Designing a minibinder for proteasome assembly chaperone 4

A methionine near the start of a helix marks this site on proteasome assembly chaperone 4 from Glomeromycetes. Nearby lie two phenylalanines, an isoleucine and a polar loop carrying an aspartate. The binder is a 63-residue protein with three helices. All structures and outcomes here are computed, not measured, with each effect judged by comparing predicted interfaces.

Target sequence: MPSEPTTPLCKVYNSTHLFINQKVLFQITTFEDSAFIWVGVAENEVLGNLAVAMPPISSRNNNNNIKASATTILTKDLTETSKQFGQKLATKFKKQFFVSFNLPSNADQMMFSFAEKKVISMINEIWIP

Starting binder sequence: SEEELLEKVFKLIDEIVAKYSKKNGPDPKLEKRIADYKEMLKKNPEELEAHYEALKELKEALD

Each variant makes one substitution in the parent, meaning the best design so far.

What does L30M do in the binder's second helix, where Leu30 rests against the target's Asp108 and Met110? It is predicted to destabilize the complex greatly and is dropped. No reliable pose emerges, so the new contacts are unknown, but leucine's compact, branched shape may fit here better than a flexible chain.

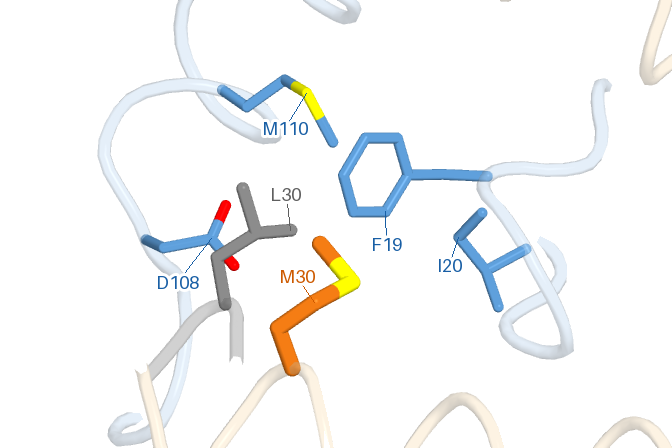
L30M near target Asp108 and Met110, with the old side chain gray, the new one orange and target residues blue. Each close-up shows one of several predicted models, with close polar atoms joined by dashes; the description keeps to bonds found in a majority of the models.

Tyr37, in the same helix, lies against the target's Ile20 and Asn21, so how does Y37R fare? The prediction is a strongly destabilized complex, and tyrosine stays. The binder's placement becomes uncertain, perhaps because a charged side chain covers Ile20 less well than a ring.

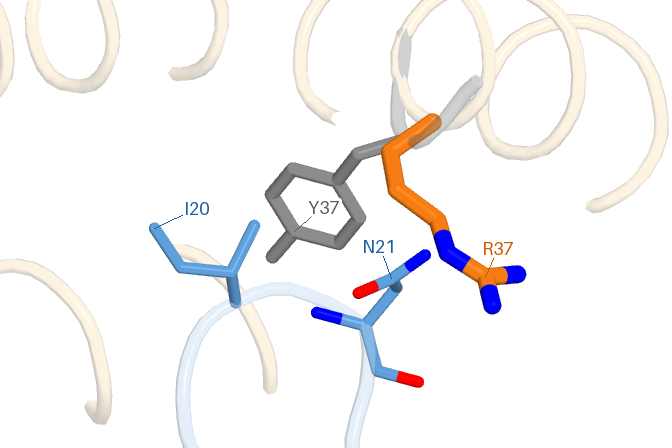
Y37R beside target Ile20 and Asn21.

What about Y20R in the first helix, where Tyr20 touches the target's Met110 and hydrogen-bonds to its backbone? This is predicted to destabilize the complex severely and is discarded. The variant has no dependable pose; arginine is probably a poor partner for the nonpolar methionine.

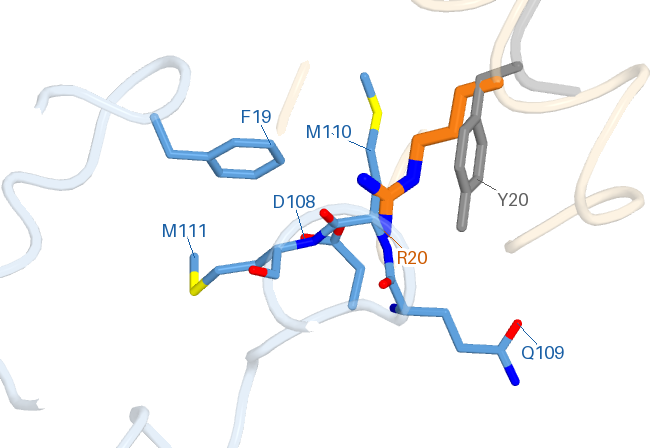
Y20R with target Gln109, Met110 and Met111.

Arg33, in the second helix, meets the target's Phe19, Ile20 and Asn21, hydrogen-bonds to Asn21 and the Asn106 backbone, and forms a salt bridge with Asp108. What follows from R33Y? A large destabilization is predicted, so arginine remains. No clear pose results, plausibly because tyrosine supplies neither the charge nor the multiple hydrogen-bond donors.

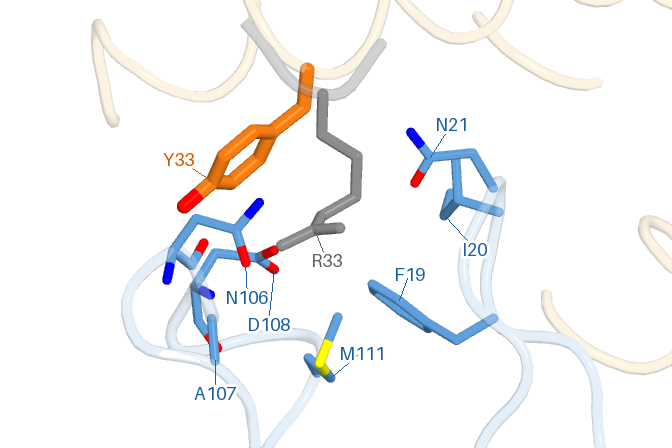
R33Y among target Phe19, Asn21, Asn106 and Asp108.

How does Y20I do, replacing the tyrosine on the target's Met110 with a branched aliphatic residue? It is predicted to destabilize the complex sharply and is set aside. Its contacts cannot be trusted, but the result suggests that being nonpolar is insufficient here without a ring's reach or flat face.

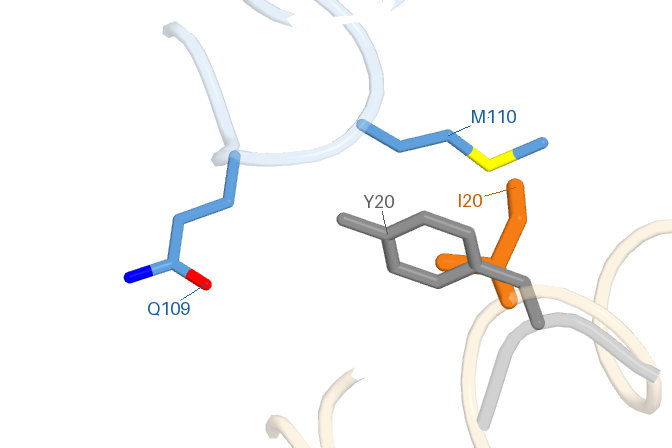
Y20I next to target Gln109 and Met110.

What happens with L62M at the end of the third helix, where Leu62 also touches the target's Met110? The complex is predicted to be destabilized, and leucine is kept. With the pose unresolved, a preference for leucine's branched shape is only a guess.

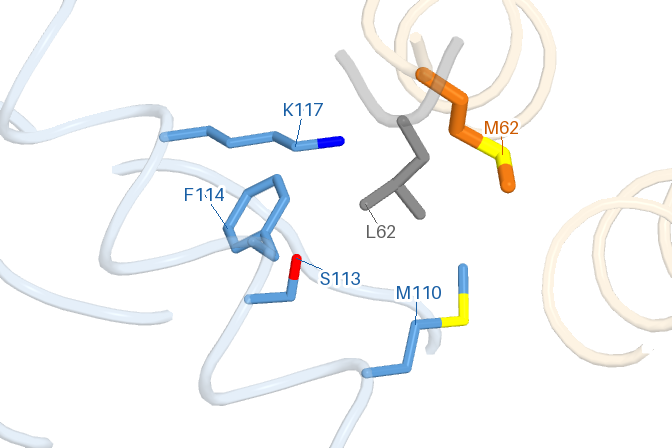
L62M with target Met110, Ser113, Phe114 and Lys117.

Asp36, in the second helix, only grazes the target's Asn21, so what does D36S change? It is predicted to destabilize the complex and is not retained. The binder has no settled placement, which so faint an original contact does not explain.

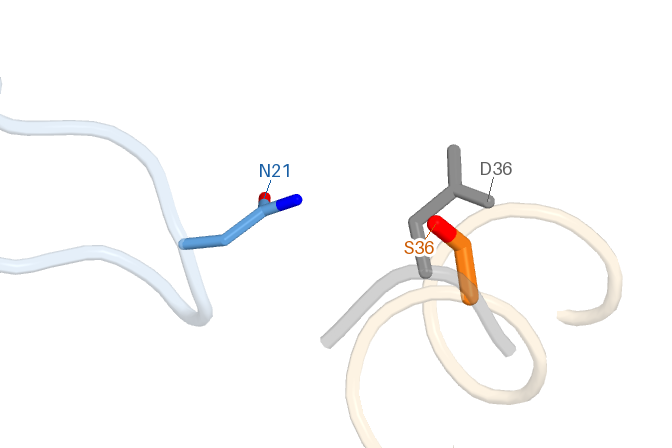
D36S beside target Asn21.

How does R33L fare, putting leucine where arginine links the target's Asn21, Asn106 and Asp108? Destabilization is predicted, and the parent stands. The bound arrangement is unclear, but leucine, like tyrosine, presumably cannot replace the salt bridge and its surrounding hydrogen bonds.

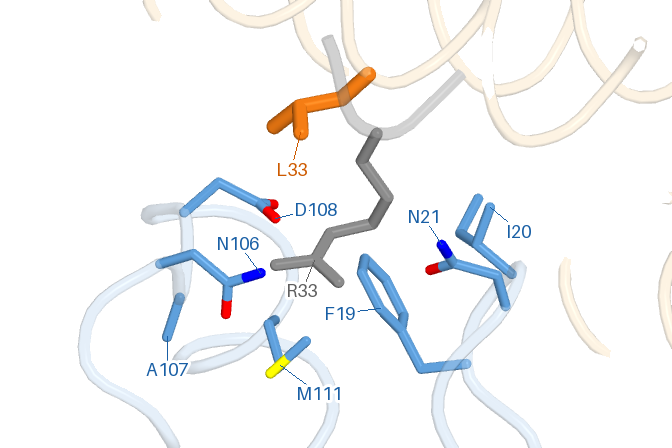
R33L among target Phe19, Asn21, Asn106 and Asp108.

What comes of A54G in the third helix, where Ala54 brushes the target's Leu18? It is predicted to destabilize the complex greatly, so alanine stays. No credible pose is found. Glycine may loosen the helix, since the slight contact alone hardly accounts for the effect.

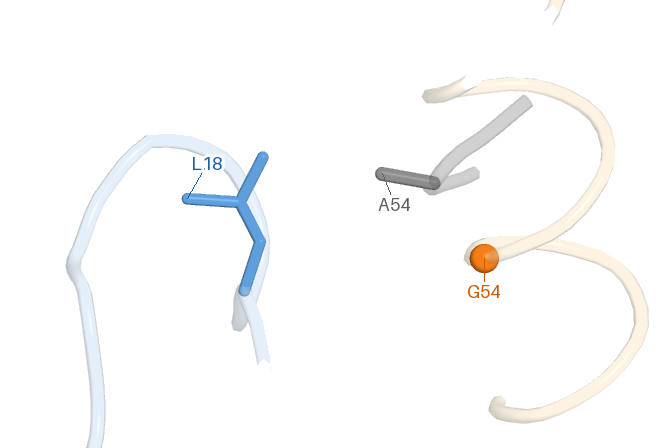
A54G next to target Leu18.

One turn earlier, His51 lightly touches the target's Leu18 and Ile20, so what does H51L do? A strongly destabilized complex is predicted, and histidine remains. The variant cannot be placed reliably, and the contacts do not explain why leucine fares badly beside these nonpolar residues.

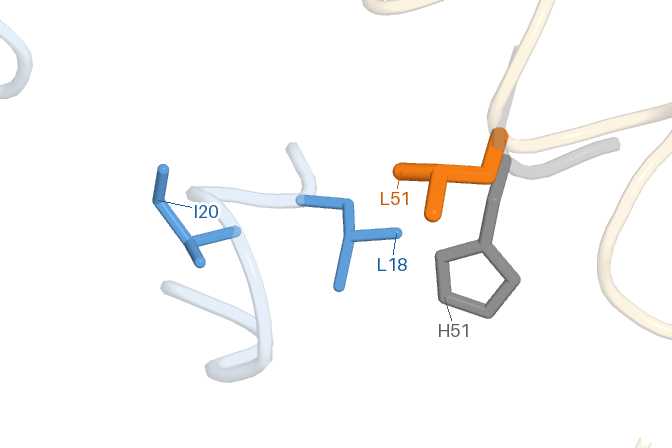
H51L near target Leu18 and Ile20.

What is the effect of I34A in the second helix, where Ile34 sits against the target's Ile20? It is predicted to destabilize the complex severely and is dropped. The pose is uncertain, but alanine is probably too short to preserve that hydrophobic packing.

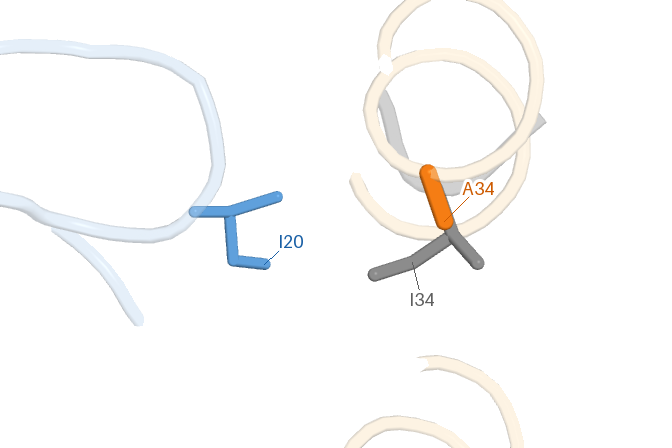
I34A beside target Ile20.

Leu58, in the third helix, nestles against the target's Phe19, Ile20 and Phe114, so how does L58M fare? It is predicted to stabilize the complex, and this variant becomes the parent. Met58 meets the same residues, while the binder's Arg33 gains contact with the target's Met111. A longer, unbranched chain may settle more easily between the aromatic rings.

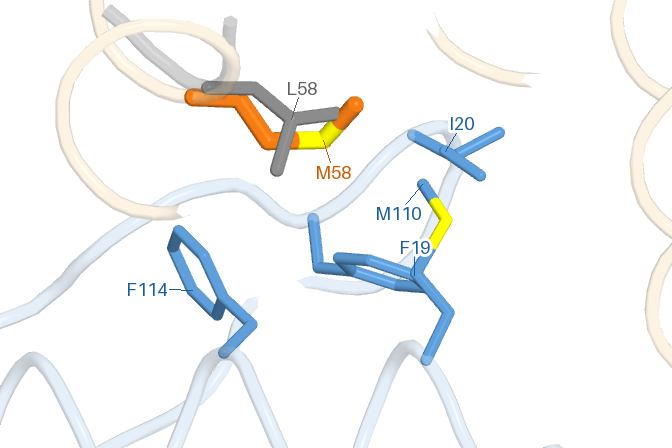
L58M among target Phe19, Ile20, Met110 and Phe114.

What does Y20F do in this parent, whose Tyr20 touches the target's Met110 and hydrogen-bonds to the backbones of Gln109 and Met110? A large stabilization is predicted, and the substitution is carried forward with L58M. Phe20 lies against the target's Gln109, Met110 and Ser113. The binder's Ile16 now reaches Met110 and its Asp27 packs against Asp108, though Arg33 loses Met111. Given the arginine and isoleucine results, the ring seems to be what matters, and shedding the hydroxyl may let it seat better.

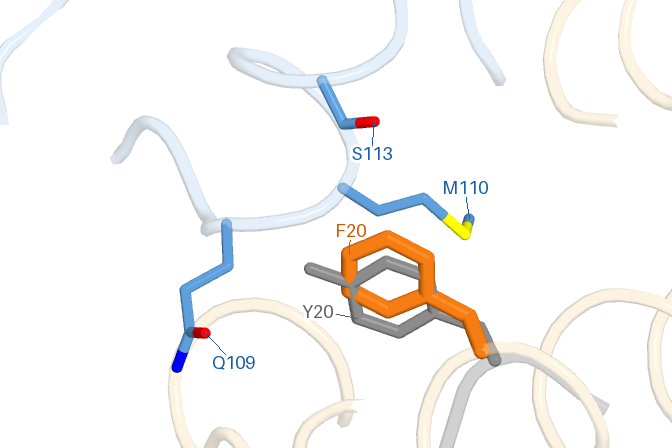
Y20F with target Gln109, Met110 and Ser113.

How about L30Q, which puts an amide where leucine contacts the target's Asp108 and Met110? It is predicted to destabilize the complex greatly, and leucine stays. As with methionine, no trustworthy pose emerges, suggesting that this position needs branching as well as nonpolar character.

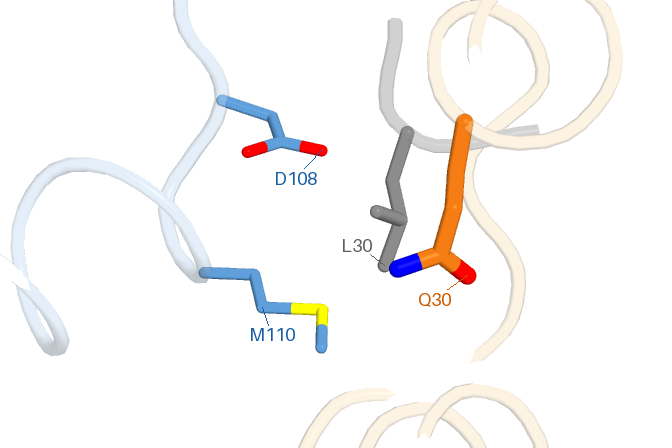
L30Q near target Asp108 and Met110.

Ala61, in the third helix, touches the target's Phe114 and Lys118, so what follows from A61I? The complex is predicted to be stabilized, making this the new parent. Ile61 keeps both contacts and adds the target's His17 and Lys117, while the backbone of the binder's Leu62 gains a hydrogen bond to Lys117. The larger side chain likely fills space that alanine leaves open.

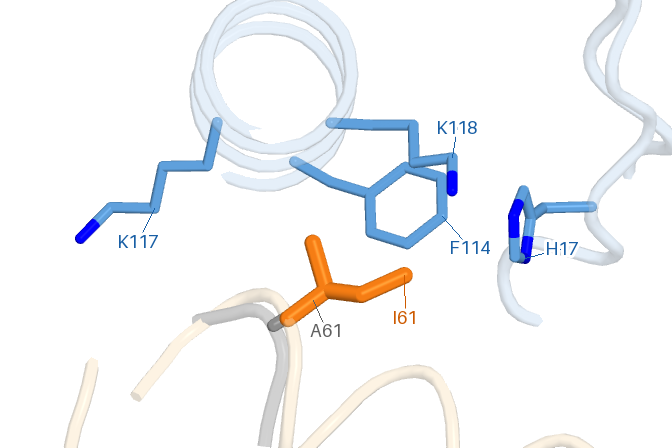
A61I among target His17, Phe114, Lys117 and Lys118.

What happens with M58Q, where methionine rests on the target's Phe19, Ile20 and Phe114? Predicted stability is essentially unchanged, and the parent keeps methionine. Gln58 still touches both phenylalanines and hydrogen-bonds to the target's backbone at Leu18 and Ile20, but the binder's Ala54 and Ile61 lose their packing against Leu18 and His17, respectively. The new bonds may offset those losses, with glutamine offering a similar unbranched shape.

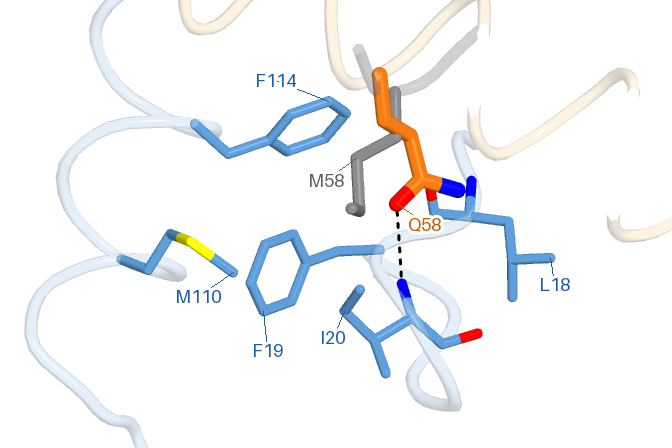
M58Q with target Leu18, Phe19, Ile20 and Phe114.

Leu62 now lies against the target's Met110, Ser113 and Phe114, with its backbone bonded to Lys117, so how does L62Q do? It is predicted to destabilize the complex and is not adopted. Gln62 only skims Phe114 and Lys117. Together with the earlier methionine result, this suggests that a branched hydrophobic side chain suits this spot.

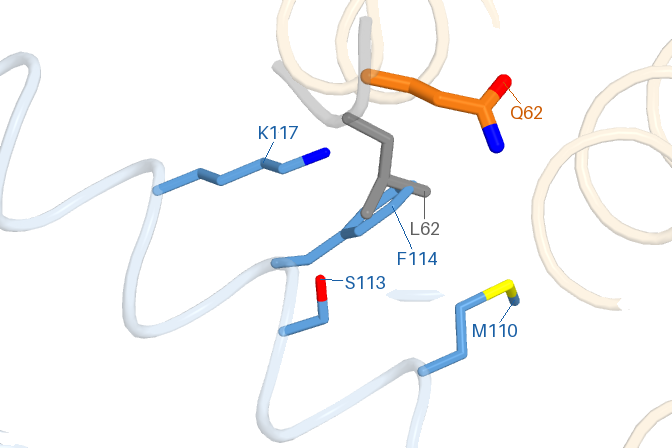
L62Q near target Met110, Ser113, Phe114 and Lys117.

The best design overall is Y20F+L58M+A61I, predicted to form a far more stable complex than the starting binder, with a confidently modelled interface.

Final binder sequence: SEEELLEKVFKLIDEIVAKFSKKNGPDPKLEKRIADYKEMLKKNPEELEAHYEALKEMKEILD

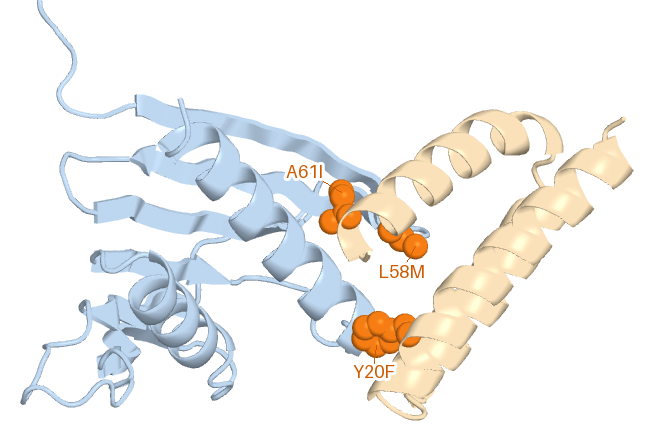
The whole final complex, with the target pale blue, the binder pale orange and the Y20F+L58M+A61I side chains as orange spheres.

What, then, does this target want from a binder? The predictions favor well-fitted nonpolar side chains around its Met110: an aromatic ring at binder position 20, preferably phenylalanine, and leucines at 30 and 62. Against the target's Phe19, Ile20 and Phe114, they favor a long, unbranched residue at 58, where methionine and glutamine do about equally well. Isoleucine at 61 extends that packing toward the target's His17 and Lys117, while the binder's Ile34 and Tyr37 cover Ile20. The main polar anchor appears to be the binder's Arg33, which pairs with the target's Asp108 and hydrogen-bonds to Asn21 and Asn106.

The predictions disfavor tyrosine or leucine in place of that arginine, arginine at 20 or 37, isoleucine at 20, alanine at 34, and methionine or glutamine at 30 or 62. They also favor keeping the binder's Asp36, His51 and Ala54, a reminder that a residue with little target contact is not necessarily free to change.